# Mutating a minibinder against a TipAS antibiotic-recognition domain-containing protein

The target is a bacterial TipAS antibiotic-recognition domain-containing protein, with this sequence: MAATLKRAQQLLPAPARCSISTVATNQWAHVDKAQAHQDFQRLYGDLAPLIDHSEPSSPAVQQLIAQHYAIAARFYPASRQAYVGTALFYAENADMKAFHNAYHPRLVEFLGEAMFVYAHSKL

The starting binder is: STEEEWRLIFEDIKSVEEVEEIVEEFYEVADAMYAEYKVMNPGPTPESIKRFPKDVKRLISEMMDALDEAKEALERQ

Computed backbone of the complex, before any changes:
């Protein structure tokens, strides 16, 4: 356990993280990024109108989250924990939060809750 | 809080081996998260470039604390 945790902490060494950027770019070149961008935009446009009067667990929302997972899985087919980590990152990183909340002021929080529900029920 | 949310997702972990597998996966998840970030934020600023690794490191540190607590609970049972 301690050795595994220390290896994970080494994943993010000092501020000069050129290697992460380089590896991510090379390993993800197979993803059609323009298409992924458009698919996320469509999905968030479909999700935003539901937020004020639907539960994150509702069938309509969960069907959209299944589509969100399919888009994200083009990059990495995330486990339950990894998908939750993605949801948490969206909410904590100011750039990701601003991007999501441009669609609706509560989108990143609502999406994260819906992703939690999806992760526990399907992953 | 983020740490409390991690604890909720880890409540059903049944073995130390699962803890190790989760940690190994997050090595690859960080790379995927960066690729997603760039898809959603195609024009990063100097500040956002600094923010990304700092925020990912903080998230993973909180995950590690929650996993360590889960491992200690398993070992006491």
């Amino acid at each position: 356990m301690a050795a595994t945790l220390k290896r994970a902490q080494q994943l993010l060494p000092a501020p000069a993280r050129c290697s992460i950027s380089t590896v991510a770019t090379n390993q993800w070149a197979h993803v059609d990024k323009a298409q992924a961008h458009q698919d996320f935009q469509r999905l968030y446009g479909d999700l935003a109108p539901l937020i004020d009067h639907s539960e994150p667990s509702s069938p309509a929302v969960q069907q959209l989250i299944a589509q969100h997972y399919a888009i994200a899985a083009r990059f990495y087919p995330a486990s339950r924990q990894a998908y939750v980590g993605t949801a948490l990152f969206y909410a904590e990183n100011a750039d990701m939060k601003a991007f999501h909340n441009a669609y609706h002021p509560r989108l990143v929080e609502f999406l994260g809750e819906a992703m939690f529900v999806y992760a526990h029920s399907k992953l | 809080s983020t740490e409390e949310e991690w604890r909720l997702i880890f409540e059903d972990i049944k073995s130390v081996e699962e803890v190790e597998e989760i940690v190994e996966e997050f090595y690859e998840v960080a790379d995927a998260m960066y690729a997603e970030y760039k898809v959603m934020n195609p024009g990063p600023t100097p500040e956002s470039i600094k923010r990304f690794p700092k925020d990912v490191k903080r998230l993973i540190s909180e995950m590690m604390d929650a996993l360590d607590e889960a491992k200690e609970a398993l070992e006491r049972q």

Every structure and every effect on binding described here comes from computation, not experiment.

## Tryptophan at 27, asparagine at 55

The binder receives tryptophan in place of Tyr27, which has no consistent partner, and asparagine in place of Asp55, which hydrogen-bonds to target Asn93. Where these mutations are made, predicted affinity slips, and the starting design remains the current lead.

Trp27 reaches target Ala14 and Cys18, but the binder repositions, losing the bond to Asn93 and its Arg51 salt bridge to target Asp95. Those polar links may be worth more than the added bulk.

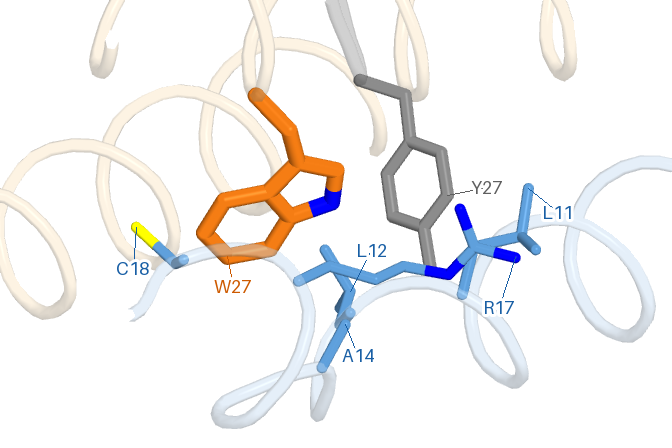
Tryptophan (orange) in place of Tyr27 (gray), with target Leu11, Leu12, Ala14, Arg17 and Cys18 in blue. Here and below, any dashes link polar atoms that lie close in one sampled model; the text counts only contacts that most of the models share.

## Lysine at 6, aspartate at 28, arginine at 60

Lysine replaces Trp6, which lies against target Gly85 and Leu88. Aspartate replaces Glu28, beside target Tyr76, and arginine replaces Ile60, beside target Leu12. Against the current lead, this variant computes as far worse.

No reliable complex emerges. Putting charges at two hydrophobic contacts is a plausible cause.

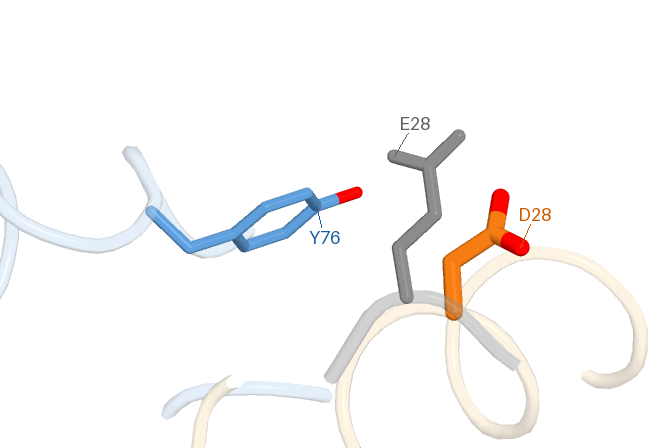
Aspartate in place of Glu28 near target Tyr76, with the variant laid onto the earlier pose.

## Asparagine at 34, glutamine at 51, lysine at 59

Asparagine goes in place of Tyr34, which grazes the target, glutamine in place of Arg51, the partner of target Asp95, and lysine in place of Leu59, which rests on target Leu88 and Phe89. In our computational screen, the combination is predicted to weaken binding.

The binder moves, and none of the new residues holds a contact. Losing both a salt bridge and a hydrophobic contact from helix 3 could explain this.

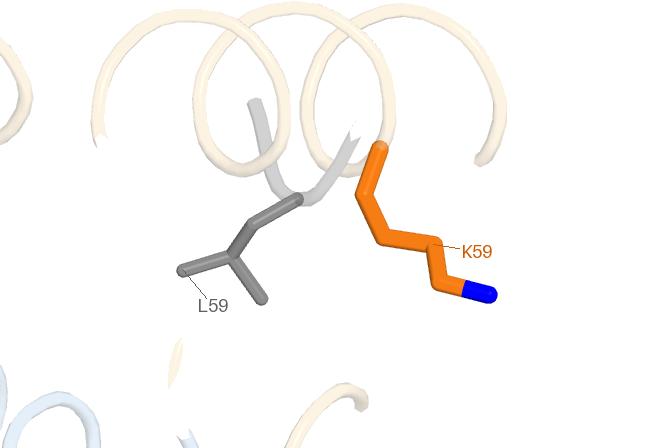
Lysine in place of Leu59, with the old binder laid onto the new pose and no target residue close enough to draw.

## Tryptophan at 29

This variant has tryptophan in place of Val29, a helix 2 residue touching target Tyr76 and Ala82. We flag it as probably tighter in the model, and it becomes the current lead.

Trp29 spreads across target Ala82, Gly85, Thr86 and Phe89, hydrogen-bonding to Thr86 and the Ala82 backbone. Small target side chains apparently leave room that valine cannot fill, and the indole supplies both a broad surface and a polar NH. This gain belongs to one mutation.

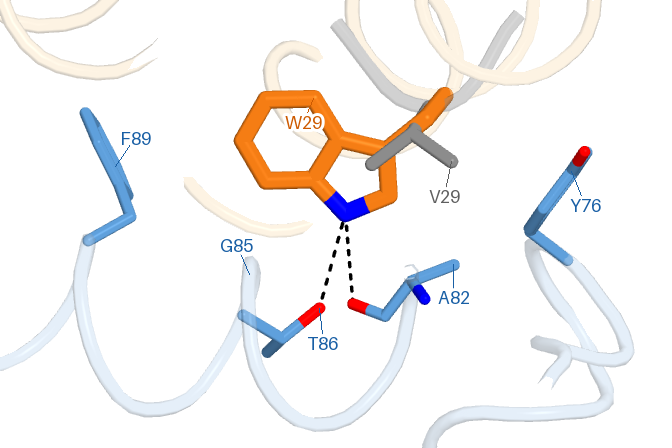
Tryptophan in place of Val29, with target Tyr76, Ala82, Gly85, Thr86 and Phe89.

## Tyrosine at 10, alanine at 25, valine at 36

Tyrosine replaces Phe10, which touches target Gln81. Alanine replaces Glu25, hydrogen-bonded to target Tyr76 and Ser79, and valine replaces Glu36, hydrogen-bonded to target Tyr90. Together these are expected to weaken the complex greatly.

The model cannot place this binder with confidence. Neither alanine nor valine can form side-chain hydrogen bonds, which may be the trouble, though Tyr10 could contribute.

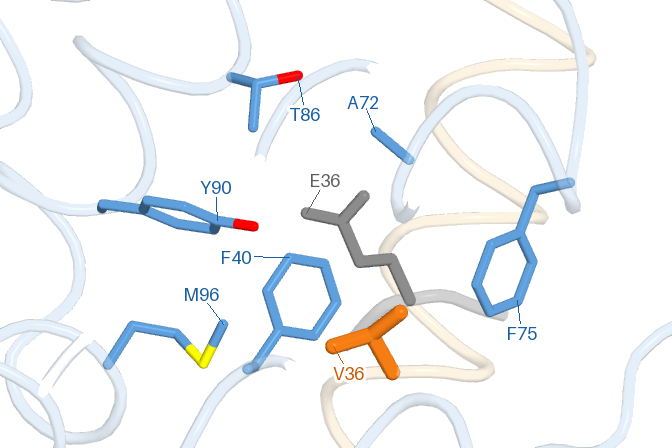
Valine in place of Glu36, with target Phe40, Phe75 and Tyr90.

## Glutamate at 27, methionine at 56

The binder gets glutamate in place of Tyr27, now touching target Leu12, and methionine in place of Val56, beside target Phe89. With these mutations, predicted affinity climbs, and both are carried forward.

Glu27 lies against target Leu11, while Met56 keeps the Phe89 contact. Flexible methionine may fit the ring better, but the contacts offer no clear explanation.

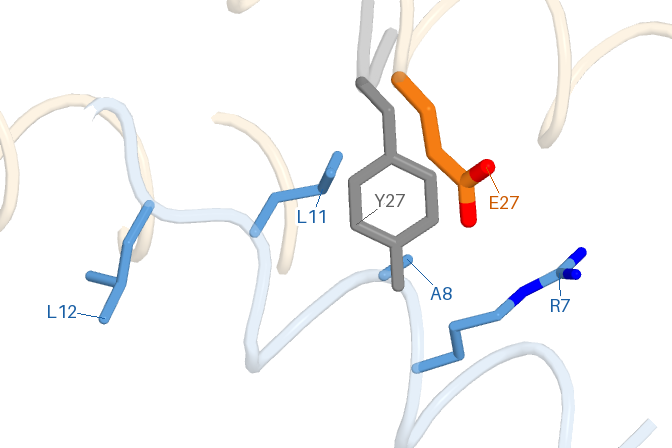
Glutamate in place of Tyr27, with target Arg7, Ala8, Leu11 and Leu12.

## Phenylalanine at 20, asparagine at 40

Phenylalanine replaces Glu20, which has no regular partner. Asparagine replaces Met40, which sits in a target pocket of Phe40, Tyr44, Tyr90, Met96, Phe99 and His100. The computed result is far worse than the current lead.

Phe20 meets target Leu5, Ala8 and Leu12, while Asn40 gives up most of the pocket and hydrogen-bonds to target His37. The binder shifts and loses its Arg51 and Asp55 polar links. That displacement may be the cost, but this variant cannot separate the two mutations.

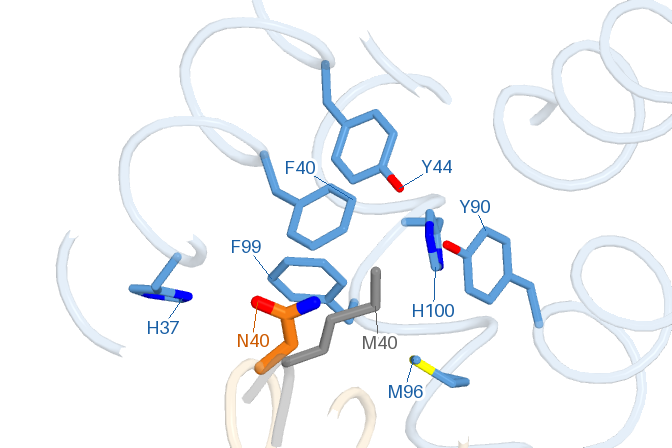
Asparagine in place of Met40, with target His37, Phe40, Tyr90, Met96 and Phe99.

## Isoleucine at 8, valine at 9, histidine at 27

Isoleucine replaces Leu8, beside target Phe116, and histidine replaces Glu27, beside target Leu11. Valine replaces Ile9, which touches target Arg80, Gln81, Val84 and His120. Our screen predicts essentially unchanged binding, so the current lead stays.

Ile8 and His27 keep their partners, and Val9 retains Gln81 and Val84. The outer contacts of position 9 seem dispensable.

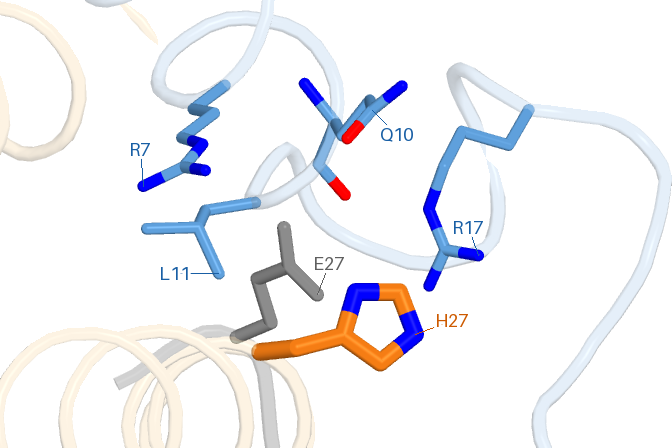
Histidine in place of Glu27, with target Arg7, Gln10, Leu11 and Arg17.

## Valine at 30, serine at 59

This variant has valine in place of Ala30, which brushes target Leu11 and Pro13, and serine in place of Leu59, the neighbor of target Leu88 and Phe89. We flag it as probably looser in the model.

Neither new residue engages the target, and the binder settles differently. Serine and lysine both abandon the same nonpolar patch, suggesting that position 59 needs a hydrophobic side chain, though neither is tested alone.

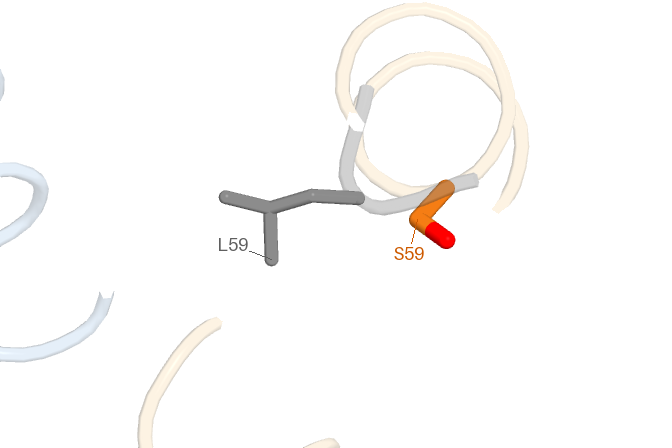
Serine in place of Leu59, with the old binder laid onto the new pose and no target residue near enough to show.

## Asparagine at 2, glutamate at 31, leucine at 60

Asparagine replaces Thr2 and glutamate replaces Asp31, residues that only skim target Leu88 and Trp28, respectively. Leucine replaces Ile60, which touches target Ala8 and Leu11. These mutations are expected to strengthen the complex, and all enter the current lead.

Asn2 rests against Leu88 and hydrogen-bonds to target Glu92, Leu60 meets target Leu11 and Leu12, and Glu31 stays peripheral. Firmer contact at the binder's N-terminus is one possible source of the gain.

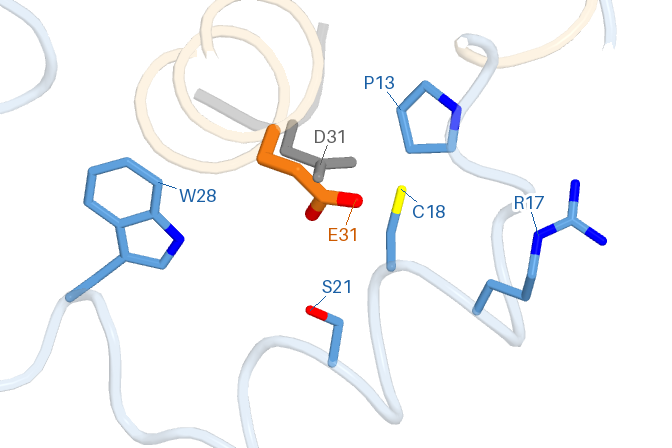
Glutamate in place of Asp31, with target Pro13, Arg17, Ser21 and Trp28.

## Asparagine at 40, leucine at 41, phenylalanine at 64

Asparagine again replaces the pocket residue Met40. Leucine replaces Asn41, loosely near target Asp95 and Met96, and phenylalanine replaces Met64, which touches target Thr4 and Ala8. Here predicted affinity is preserved, and the variant is not adopted.

Asn40 bonds to target His37 and touches target Phe40 and Phe99. Leu41 reaches target Asp95 and Phe99, and Phe64 keeps Ala8. Asparagine is therefore tolerable in this setting, which casts suspicion on Phe20 in the earlier pairing.

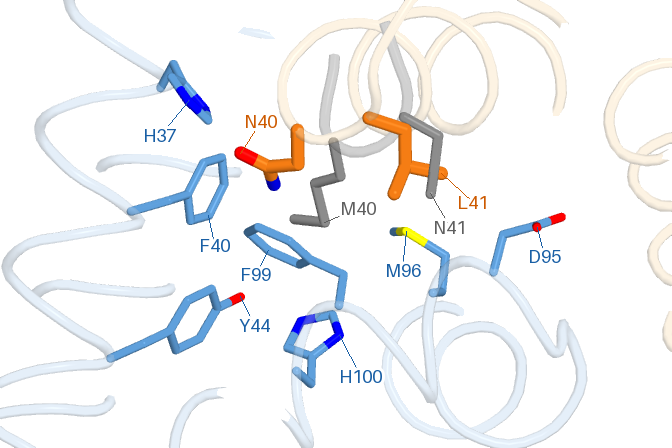
Asparagine in place of Met40 and leucine in place of Asn41, with target His37, Phe40, Asp95 and Phe99.

## Aspartate at 25, tyrosine at 53, alanine at 56

Aspartate replaces Glu25, which touches target Tyr76 and Ala82 and bonds to both the side chain and backbone of target Ser79. Tyrosine replaces Pro53, marginally near target Leu12, and alanine replaces Met56, which contacts target Leu12 and Phe89. This variant computes as far worse than the current lead.

Asp25 bonds to Tyr76 and Ser79 but misses the Ser79 backbone and Ala82. Ala56 scarcely reaches Phe89, and Tyr53 adds nothing. Shorter reach at 25 and 56 is the likely cost.

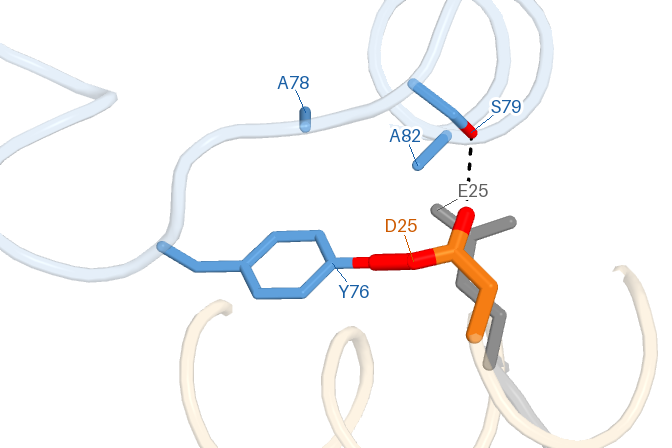
Aspartate in place of Glu25, with target Tyr76, Ala78, Ser79 and Ala82.

## Aspartate at 5, arginine at 34, methionine at 35

Aspartate replaces Glu5, beside target Leu88, and arginine replaces the largely unengaged Tyr34. Methionine replaces Ala35, which touches target Trp28 and Phe75. In our screen, binding is predicted to stay about the same, and the current lead is kept.

Asp5 adds target Phe116, Met35 adds target Lys33, and Arg34 remains marginal. Extra contacts at the edge, probably partly exposed to water, seem to be worth little.

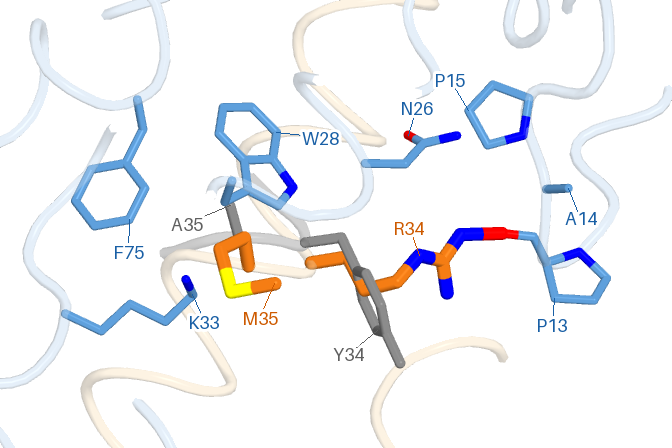
Methionine in place of Ala35 and arginine in place of Tyr34, with target Pro13, Trp28, Lys33 and Phe75.

## Glutamine at 36, phenylalanine at 37, aspartate at 57

Glutamine replaces Glu36, which touches target Phe75 and bonds to target Tyr90. Phenylalanine replaces Tyr37, bonded to target Asp95, and aspartate replaces Lys57, beside target Gln9 and Leu12. We flag this variant as probably tighter in the model, and it becomes the current lead.

Gln36 keeps the Tyr90 bond and nestles among target Phe40, Phe75 and Tyr90, where a neutral amide should be easier to bury than a charge. Phe37 loses its hydrogen bond but still touches target Asp95 and Met96. In a rearranged complex, Asp57 hydrogen-bonds to target Ala3 and Thr4. Any of these mutations could contribute.

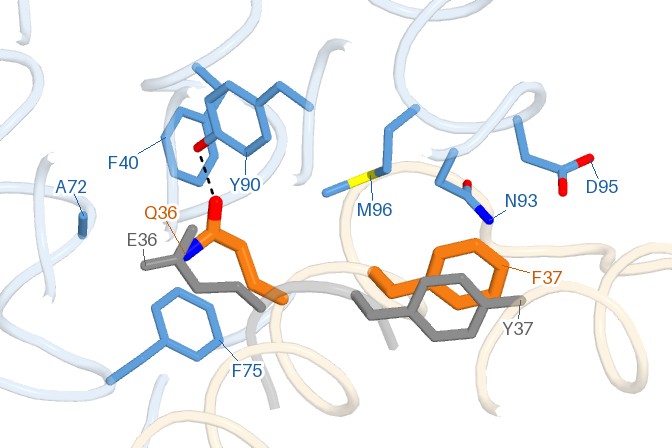
Glutamine in place of Glu36 and phenylalanine in place of Tyr37, with target Phe40, Phe75, Tyr90, Asp95 and Met96.

## Glutamine at 20

The only mutation is glutamine in place of Glu20, which has no lasting target contact. It is expected to leave the complex about as strong, and is not kept.

Gln20 also stays free. Several binder contacts with the target's N-terminal segment disappear without evident cost, suggesting that they matter little.

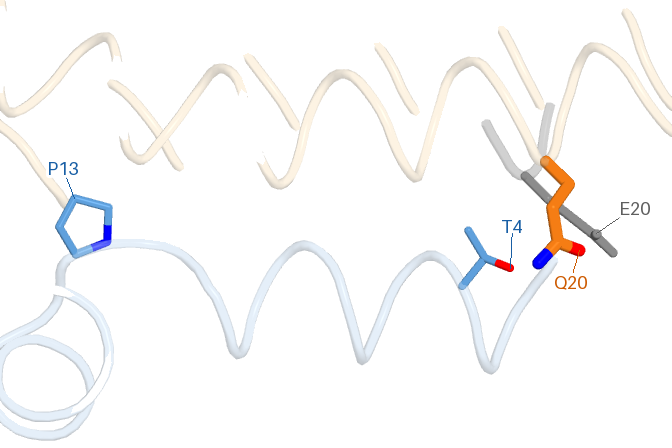
Glutamine in place of Glu20, with target Thr4 and Pro13.

## Aspartate at 25, arginine at 36, arginine at 50

Aspartate replaces Glu25 at target Ser79, arginine replaces Gln36 among the target's aromatic rings, and arginine replaces Lys50, which has no partner. With these mutations, predicted affinity falls sharply.

Asp25 again misses the Ser79 backbone. Arg36 still bonds to target Tyr90 but loses target Phe40, and Arg50 stays free. A bulky cation probably suits the aromatic site poorly, though Asp25 may share the blame.

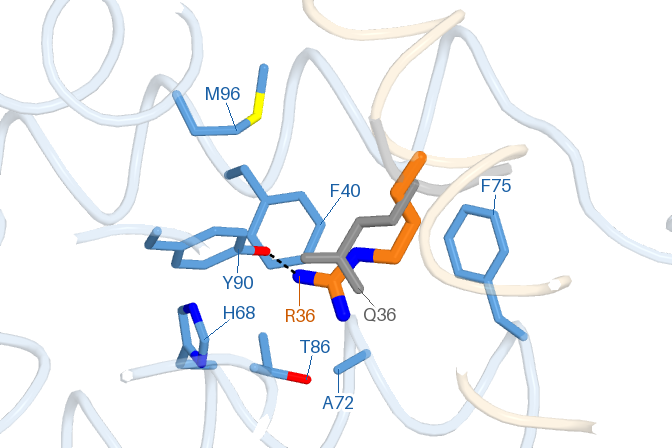
Arginine in place of Gln36, with target Phe40, Phe75, Tyr90 and Met96.

## Leucine at 41, phenylalanine at 64

With Met40 retained, leucine replaces Asn41, on the fringe of target Asp95, Met96 and Phe99, and phenylalanine replaces Met64, beside target Thr4 and Ala8. The computed result is equivalent to the current lead, which stays.

Leu41 touches Asp95 and Phe99, and Phe64 touches Ala8. Since the pair brings no gain here, it probably was not masking a large penalty from Asn40 earlier.

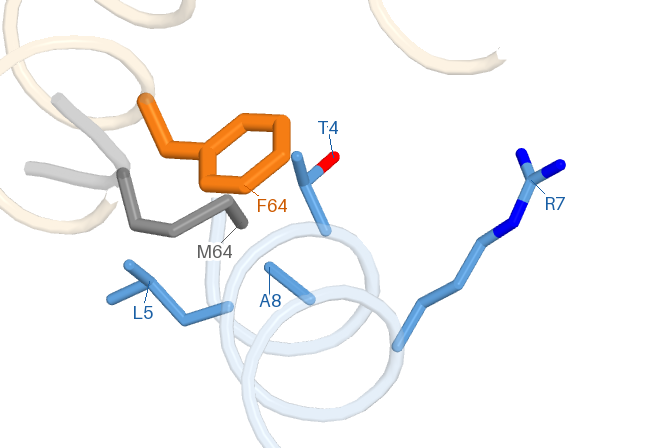
Phenylalanine in place of Met64, with target Thr4, Leu5, Arg7 and Ala8.

## Aspartate at 10 and 31

Aspartate goes in place of both Phe10, beside target Gln81, and Glu31, which now touches target Met1 and Trp28 and bonds to target Ser21. Our screen predicts much weaker binding.

Asp10 leaves the target, Asp31 keeps only Trp28, and binder Phe26 loses Gln81 too. Phe10 may help organize this part of the interface, although the shortened residue 31 could also matter.

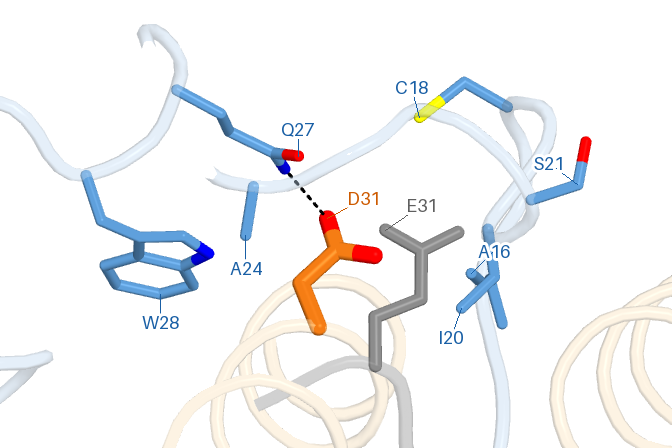
Aspartate in place of Glu31, with target Ile20, Ser21, Ala24 and Trp28.

## Aspartate at 25, phenylalanine at 29 and 40

Aspartate replaces Glu25 at target Ser79. Phenylalanine replaces both Trp29, bonded to target Ala82 and Thr86, and Met40 in the aromatic pocket. We flag this variant as probably looser in the model, and it is set aside.

Asp25 bonds only to target Tyr76. Phe29 loses the indole's hydrogen bonds and target Phe89, whereas binder Phe40 keeps all of methionine's partners. Positions 25 and 29 are thus the likelier causes.

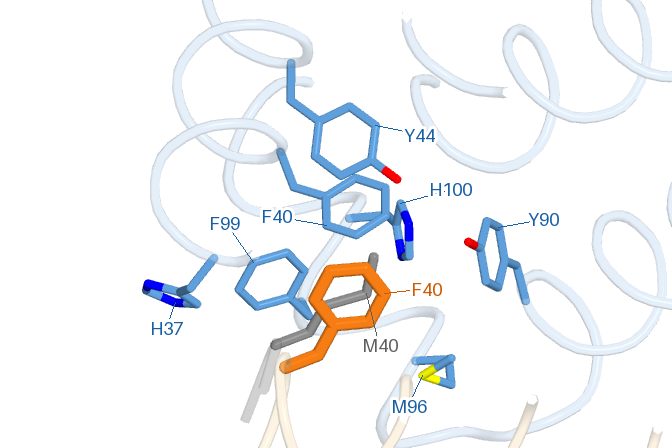
Phenylalanine in place of Met40, with target Phe40, Tyr44, Tyr90, Met96, Phe99 and His100.

## The final design and what the target wants

The best design overall carries Asn2, Glu27, Trp29, Glu31, Gln36, Phe37, Met56, Asp57 and Leu60, and is predicted to bind far better than the start. Its sequence is: SNEEEWRLIFEDIKSVEEVEEIVEEFEEWAEAMYAQFKVMNPGPTPESIKRFPKDMDRLLSEMMDALDEAKEALERQ

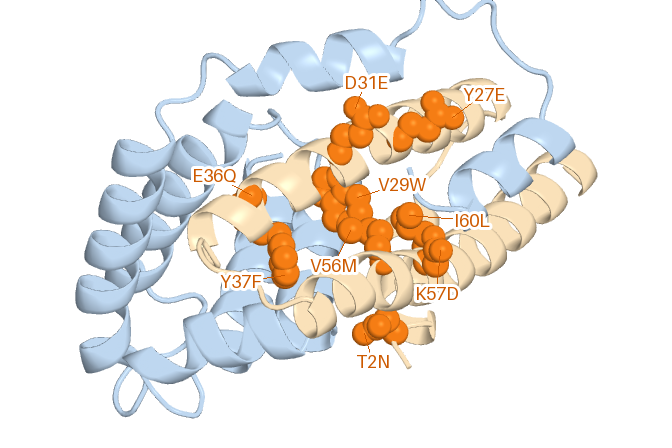
The final complex, with the target pale blue, the binder pale orange and side chains that differ from the start as orange spheres.

The predictions favor an interface built on binder helix 2. The clearest preference is tryptophan at 29, covering target Ala82, Gly85, Thr86 and Phe89. Evidence elsewhere comes mostly from combined mutations. It points to glutamate at 25, long enough to reach the target's Ser79 backbone, and neutral glutamine at 36, bonding to target Tyr90. Binder Met40 fills the aromatic pocket, though asparagine can be tolerated there.

On the flanks, the predictions favor hydrophobic binder residues: Trp6 and Leu59 at target Leu88, Met56 at target Phe89, Phe10 at target Gln81, and Leu60 near the target's N-terminus. They also support keeping binder Arg51 and Asp55 opposite target Asp95 and Asn93. They disfavor shortening residue 25 or 56, valine or arginine at 36, and charged or small polar groups at the hydrophobic flanks. Added bulk at the edges, as at binder positions 35, 41 and 64, brings no predicted gain.